# Fitting a minibinder to a Halorubellaceae finger-like protein

The surface we are covering is a largely acidic stretch of helices and loops, with a few hydrophobic side chains among the carboxylates. It belongs to an MJ0042 family finger-like domain-containing protein from Halorubellaceae.

The target sequence: MQCSNCRSDTVAFAVPDDVSEFAPGNGSAAAICTSCLNVFAVESPDDDADLSAVSEAFAVDEEAAVEMALVVGLLSSLALNRSKIETLLEHVEDRGVDPMLVLEELQADTSLQPAVAIGRRRSQLEQLMG

Our starting minibinder, 80 residues long: NPPSPPEELYYAYLIYKEVKKLVKEFIRKLKERARAGRARPERDRRYARRFIELVQRALKAPYRTARKILKRIRNIIRAL

In silico complex, binder last:
Amino acid sequence: MQCSNCRSDTVAFAVPDDVSEFAPGNGSAAAICTSCLNVFAVESPDDDADLSAVSEAFAVDEEAAVEMALVVGLLSSLALNRSKIETLLEHVEDRGVDPMLVLEELQADTSLQPAVAIGRRRSQLEQLMG
Amino acid sequence: NPPSPPEELYYAYLIYKEVKKLVKEFIRKLKERARAGRARPERDRRYARRFIELVQRALKAPYRTARKILKRIRNIIRAL
Repeated sequence: MQCSNCRSDTVAFAVPDDVSEFAPGNGSAAAICTSCLNVFAVESPDDDADLSAVSEAFAVDEEAAVEMALVVGLLSSLALNRSKIETLLEHVEDRGVDPMLVLEELQADTSLQPAVAIGRRRSQLEQLMG
Repeated sequence: NPPSPPEELYYAYLIYKEVKKLVKEFIRKLKERARAGRARPERDRRYARRFIELVQRALKAPYRTARKILKRIRNIIRAL
């Protein structure tokens, strides 16, 4: 499946019911672009979806990886999505994953050309989280 | 209500003691990774930078904020 933003390949992943409100369109599946990290709604996940194929940054707890992919999608409108992002970051932290380090690793991944300025958004989030 | 000066010093001491423990744990884990042949220099350096940044913030923050930062430090150690 191609990215709606840059036409690169995407990974479609399942969104658990308890975090579907954070997915685009409140859906049960979403796709993330392997180049620009655009996150958009899809009808169904890929078989054996692997978010670490997008970036090593997602080589963490499987549920934390999904939640971080949803965070990346919400970063396109940080001010609008602040409350949802904060909630997801707490979920990720409770799973023993540092969300800021994940974002830093995405920023450092030279295989990516993010549509959103990951470094700037990470700094803004770090300030908000205290 | 903010703590009184003697309480504030005691809370700062508690944070310092916990940070000291976490620094030892982080260093031990880095050594174990190196001995096991699992060291990844660029990744391990990013983890170390994040760890140091959080330690510096924890030592400067008010007690309740510092406790939240300690949780993040523990997550860095776990993820290493």

Every structure and binding effect we discuss is computed, not measured. The binder faces the target with its second and third helices and a loop. Each candidate is made from the running best and compared with it. Replacements, always in the binder, come in pairs, so we can rarely credit either alone.

## 1. R40Y/R50I

Binder Arg40, in the loop, forms a salt bridge with target Glu56. Arg50, on helix 2, pairs with target Asp98 and Glu126 and lies against Met100. Predicted affinity is essentially unchanged, so we keep the starting design.

Tyr40 finds no steady partner, while Ile50 rests against target Glu104. Meanwhile, binder Arg72 leaves target Glu93 for Asp98 and Met100, perhaps compensating by taking over part of Arg50's job.

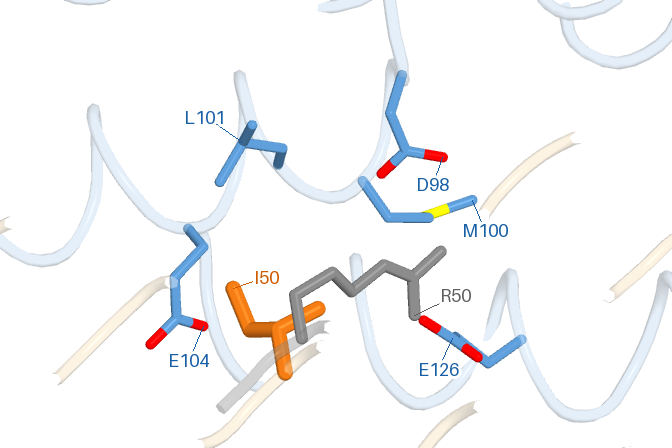
R50I beside target Asp98, Met100, Leu101, Glu104 and Glu126, with the old side chain gray, the new one orange and target residues blue. Throughout, dashed lines are the polar contacts of just the one model drawn; a bond that most other predictions lack is treated as absent in the text.

## 2. K71E/I76F

On helix 3, Lys71 pairs with target Asp94, and Ile76 sits against target Asp98 and Leu101. The calculation disfavors this candidate, and we get no reliable placement of the binder. Glutamate probably repels Asp94, and phenylalanine may be too bulky.

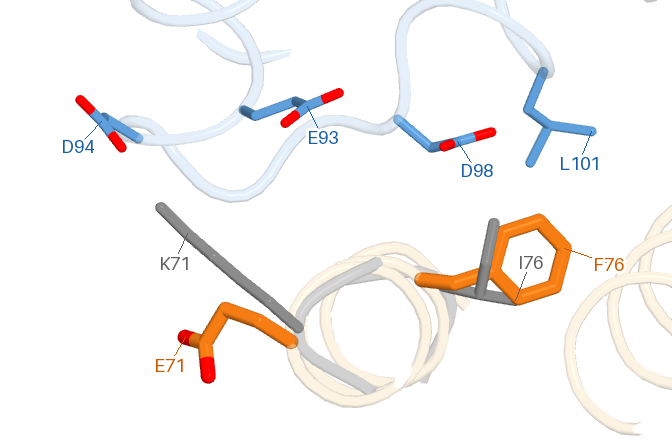
I76F and K71E, overlaid on the earlier pose, with target Glu93, Asp94, Asp98 and Leu101.

## 3. P3L/Y47A

Pro3, in a loop, has no lasting target contact; Tyr47, on helix 2, leans on target Leu101. Here we see a predicted gain, and this becomes the running best.

Leu3 stays out of the interface and Ala47 only grazes Leu101, but binder Arg43 now forms salt bridges with target Glu56 and Glu105. Removing the ring may let helix 2 settle against those acids.

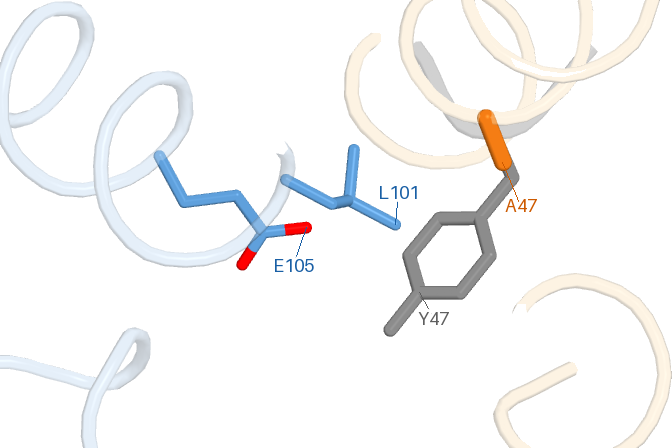
Y47A with target Leu101 and Glu105.

## 4. I15V/R45G

Neither Ile15, on helix 1, nor Arg45, on helix 2, steadily touches the target. Predicted affinity is higher, and we carry both replacements forward.

The new residues make no steady contact either, and binder Arg43 actually loses its salt bridge to target Glu105. The contacts do not explain this result.

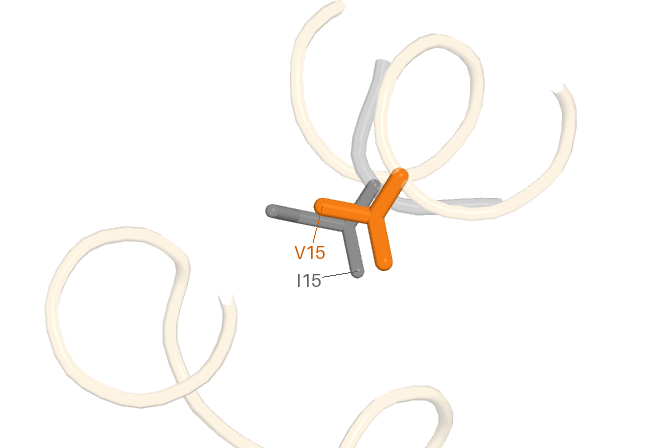
I15V, with no target residue near enough to draw.

## 5. A47W/R72Y

Ala47 just brushes target Leu101, while Arg72, on helix 3, pairs with target Glu93. The predicted loss is large, and the docking becomes uncertain. Tryptophan may crowd the space beside Leu101, and tyrosine cannot supply arginine's positive charge.

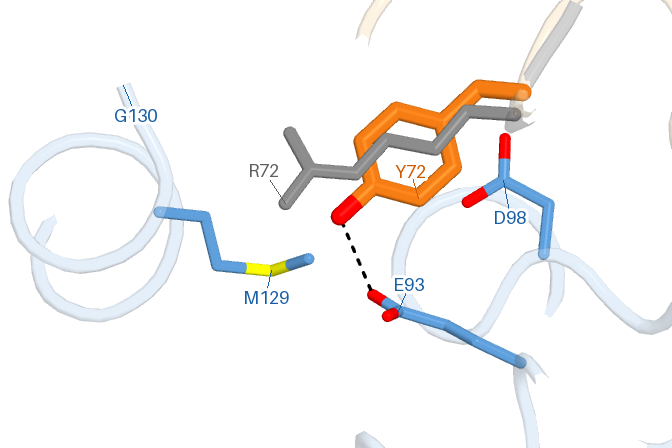
R72Y with target Glu93, Asp98, Met129 and Gly130.

## 6. R50P/R57L

Arg50 reaches target Asp98, Met100 and Glu126. Further along helix 2, Arg57 also pairs with Glu126 and hydrogen-bonds to the target's Gly130 backbone. Predicted affinity is far lower, with no dependable pose.

Isoleucine was tolerated at position 50 in the first candidate, but proline probably distorts the helix, and this pair also strips Glu126 of its positive partners.

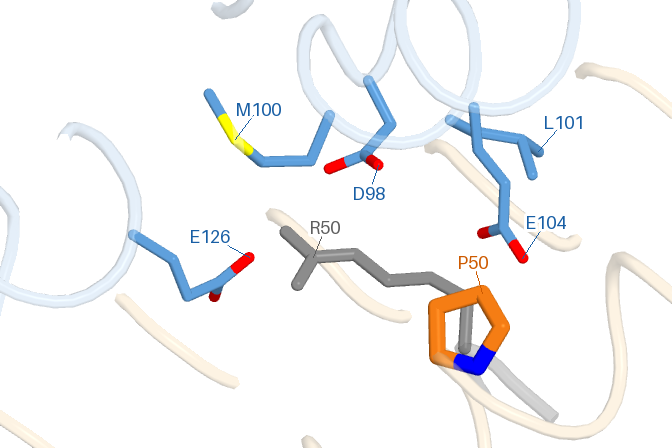
R50P, overlaid on the earlier pose, with target Asp98, Met100, Leu101, Glu104 and Glu126.

## 7. K71I/R72H

Binder Lys71 and Arg72 form neighboring salt bridges, to target Asp94 and Glu93 respectively. This candidate is strongly disfavored by the calculation, which cannot place it reliably. Isoleucine is uncharged and histidine mostly so, which likely leaves those acids unmatched.

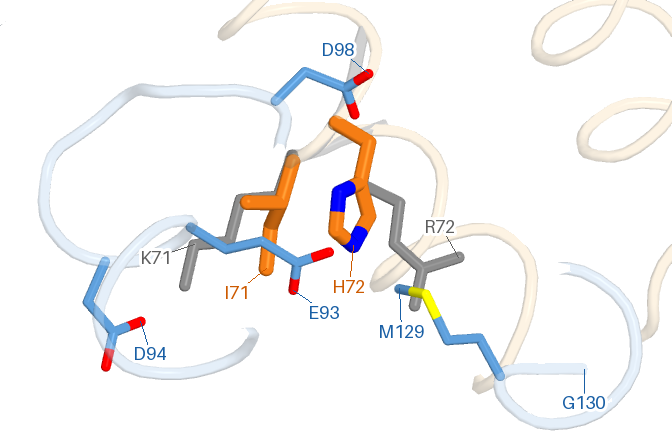
R72H and K71I, overlaid on the earlier pose, with target Glu93, Asp94, Asp98, Met129 and Gly130.

## 8. R40Y/R78Y

Arg40 pairs with target Glu56, and Arg78, on helix 3, lies against target Gly96. The result is a predicted loss.

Tyr40 hydrogen-bonds to Glu56, while Tyr78 hardly reaches Gly96. A neutral hydrogen bond may be a poor trade for a salt bridge, but R40Y also appeared in our unchanged first candidate, so position 78 could be responsible.

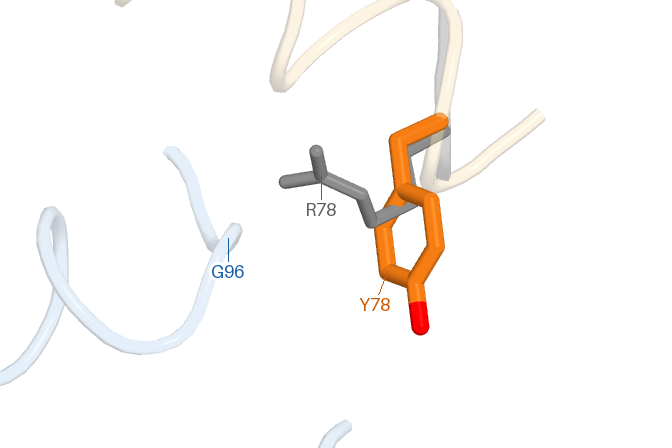
R78Y with target Gly96.

## 9. K71H/R72Y

We return to Lys71 and Arg72, the partners of target Asp94 and Glu93. Predicted affinity drops sharply, and no convincing complex emerges. These rings can hydrogen-bond, yet fare as poorly as the earlier pair, suggesting that this patch needs positive charge.

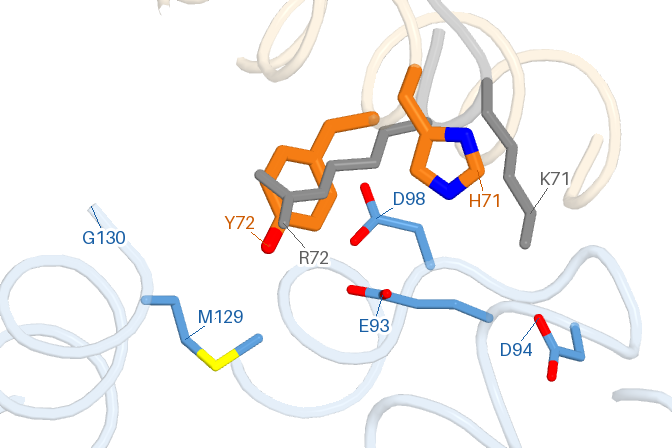
R72Y and K71H with target Glu93, Asp94, Asp98, Met129 and Gly130.

## 10. R40Y/R49N

Arg40 forms its salt bridge to target Glu56; Arg49, on helix 2, forms one to target Glu104. We get a large predicted loss and an unreliable pose. Since earlier R40Y candidates fared better, suspicion falls on the shorter, neutral Asn49, or on the combination.

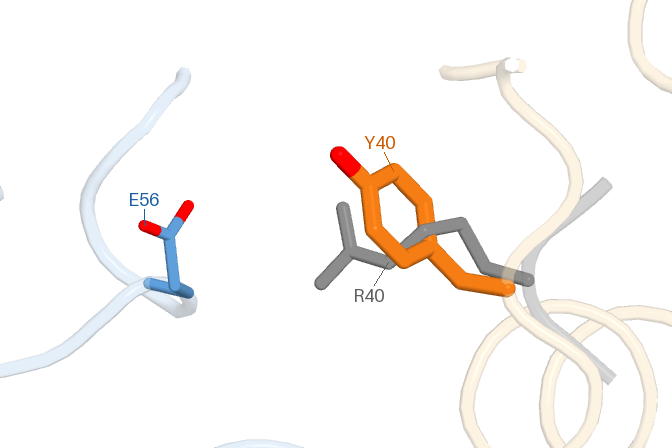
R40Y with target Glu56.

## 11. R57K/N75D

Arg57 holds target Glu126 and the Gly130 backbone. Asn75, on helix 3, hydrogen-bonds to the target's Glu93 backbone and nestles against Gly96 and Val97. The calculation strongly disfavors the pair and leaves its position in doubt.

Aspartate cannot donate asparagine's side-chain hydrogen bond, and it brings negative charge to an acidic surface. Lysine keeps the charge but may lack arginine's reach.

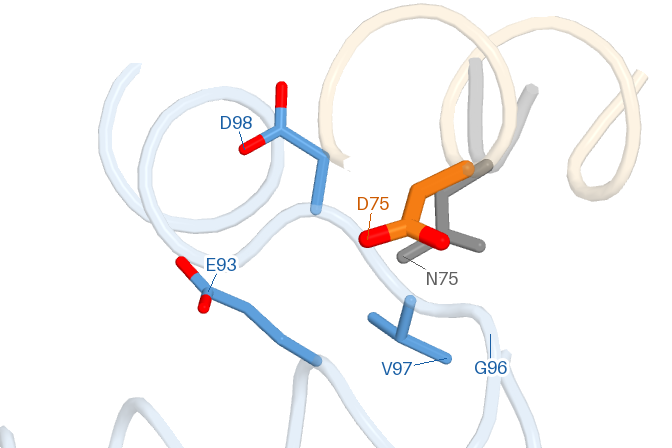
N75D with target Glu93, Gly96, Val97 and Asp98.

## 12. A47K/I76V

Ala47 makes only glancing contact with target Leu101, and Ile76 rests on target Asp98 and Leu101. Predicted affinity is much higher, giving us a new running best.

Lys47 lies against Leu101, and Val76 keeps isoleucine's partners. Binder Arg50 now reaches Leu101 too, and Arg43 presses against target Glu56 and regains its Glu105 salt bridge, although Arg46 loses some packing on Glu105. Lysine's slender chain plausibly covers the leucine while adding welcome charge, and the smaller valine may allow a closer fit.

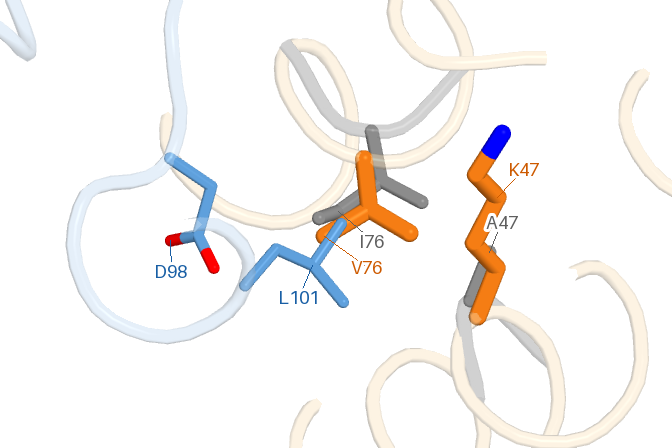
I76V and A47K with target Asp98 and Leu101.

## 13. R50K/V76L

Arg50 now spans target Asp98, Met100, Leu101 and Glu126, while Val76 touches Asp98 and Leu101. These conservative replacements bring a large predicted loss, without a trustworthy pose.

Lysine may be unable to span the acids as arginine does. Leucine branches further from the backbone than valine or isoleucine, and may fit poorly.

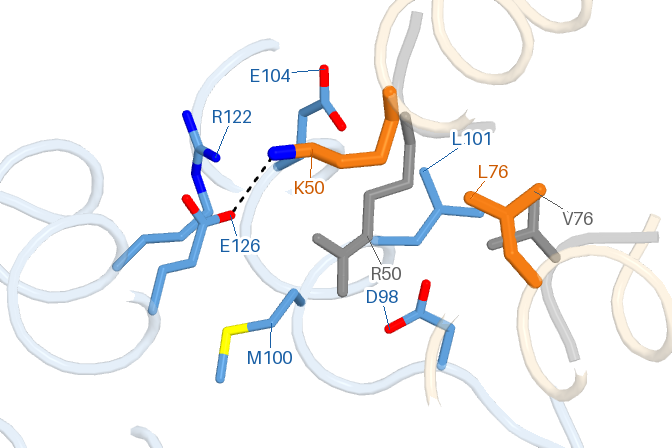
R50K and V76L with target Asp98, Met100, Leu101, Glu104, Arg122 and Glu126.

## 14. R40A/N75Y

Arg40 pairs with target Glu56; Asn75 hydrogen-bonds to the target's Glu93 backbone and fits along Gly96, Val97 and Asp98. Predicted affinity falls a long way, and the binder's placement is uncertain. Alanine cannot form the salt bridge, and tyrosine is probably too large to sit against that loop.

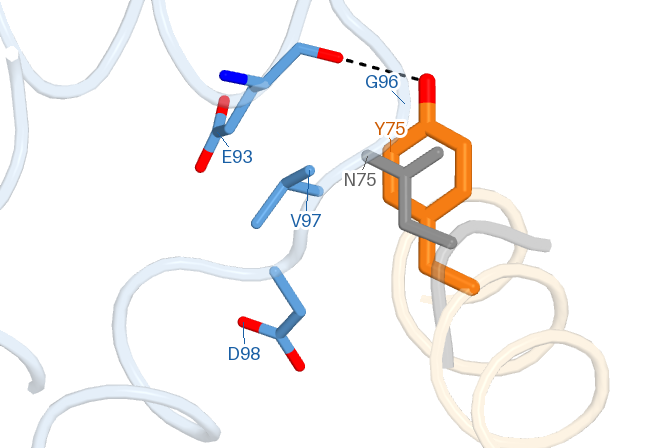
N75Y with target Glu93, Gly96, Val97 and Asp98.

## 15. K71A/A79W

Lys71 lies along target Glu93 and pairs with Asp94. Ala79, on helix 3, scarcely touches target Leu101. This pair is heavily disfavored by the calculation, with no well-defined docking. Again we remove the charge at position 71, and tryptophan may push helix 3 away from the target.

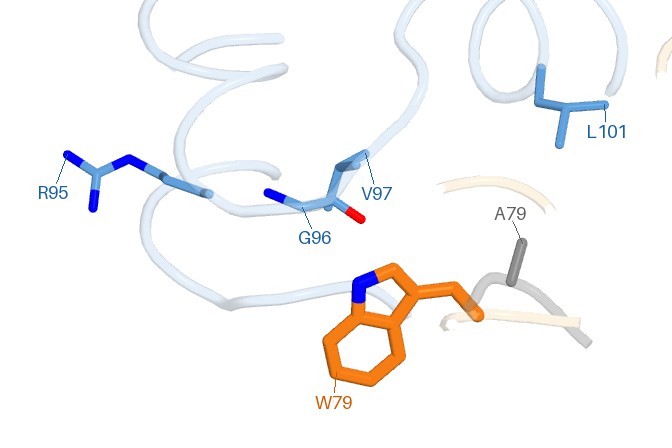
A79W, overlaid on the earlier pose, with target Arg95, Gly96, Val97 and Leu101.

## 16. R40G/R43G

Both arginines pair with target Glu56. Arg43, on helix 2, also hydrogen-bonds to that residue's backbone and forms a salt bridge with target Glu105. Predicted affinity is lower.

Gly40 has no steady contact and Gly43 only skims Glu105. The binder still docks, suggesting that these arginines reinforce an interface anchored elsewhere.

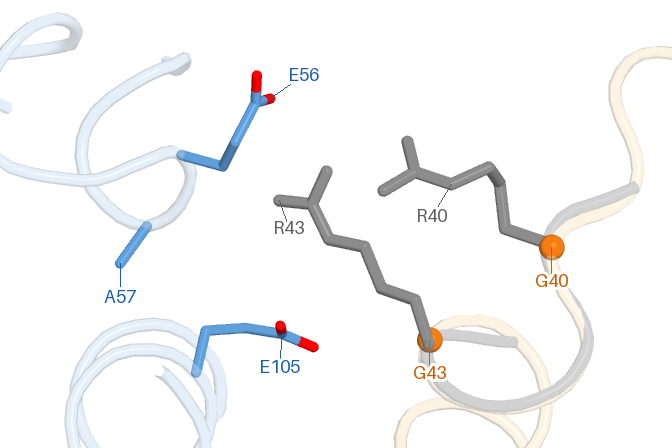
R43G and R40G with target Glu56, Ala57 and Glu105.

## 17. R50Y/N75S

Arg50 links target Asp98 and Glu126 across Met100 and Leu101, and Asn75 holds the target's Glu93 backbone and nearby loop. The predicted loss is large, and no reliable pose remains. Tyrosine trades charge for a rigid ring, while serine may be too short to reach the backbone.

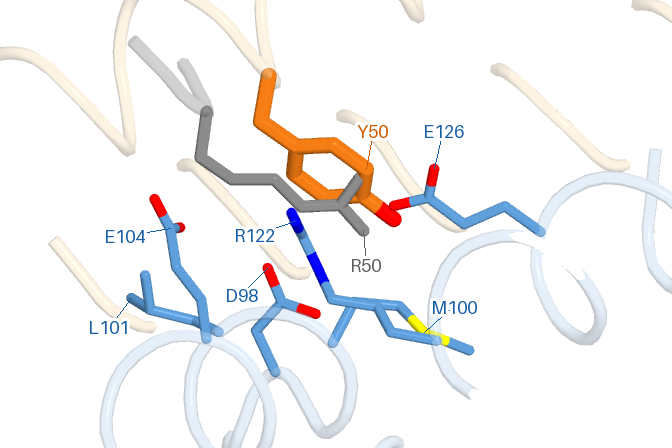
R50Y with target Asp98, Met100, Leu101, Glu104, Arg122 and Glu126.

## What this target wants

Our best design is candidate 12, carrying P3L/I15V/R45G/Y47K/I76V. Its interface is confidently modelled, and its predicted affinity is much higher than the start's.

Its sequence: NPLSPPEELYYAYLVYKEVKKLVKEFIRKLKERARAGRARPERDGRKARRFIELVQRALKAPYRTARKILKRIRNVIRAL

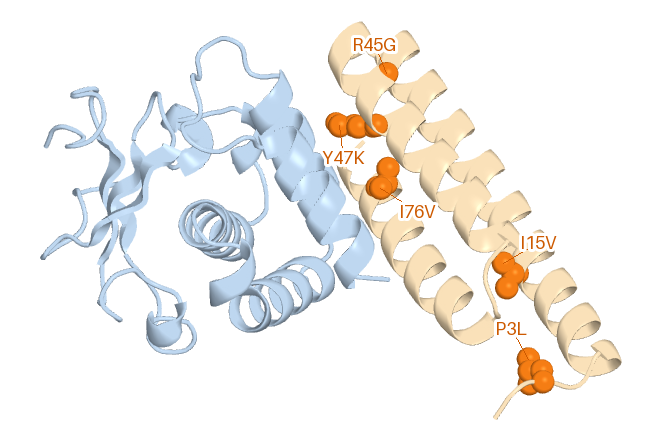
The final complex, target pale blue and binder pale orange, with side chains that differ from the start as orange spheres.

The predictions favor long, positive side chains facing the target's acids. In the binder's loop and helix 2, Arg40 and Arg43 meet target Glu56, Arg43 and Arg46 meet Glu105, Arg50 meets Asp98, and Arg50 and Arg57 meet Glu126. On helix 3, Lys71 and Arg72 meet target Asp94 and Glu93.

Between these charges, fit seems to matter. The predictions favor slender Lys47 and compact Val76 over target Leu101, with Asn75 and Arg78 hydrogen-bonding to the target backbone at Glu93 and Gly96.

Remembering that every replacement had a partner, the calculations suggest avoiding acids at binder positions 71 and 75, loss of charge at 71 and 72, proline within helix 2, and large rings at 47, 75, 76 and 79. Even lysine for arginine at 50 or 57 deserves caution.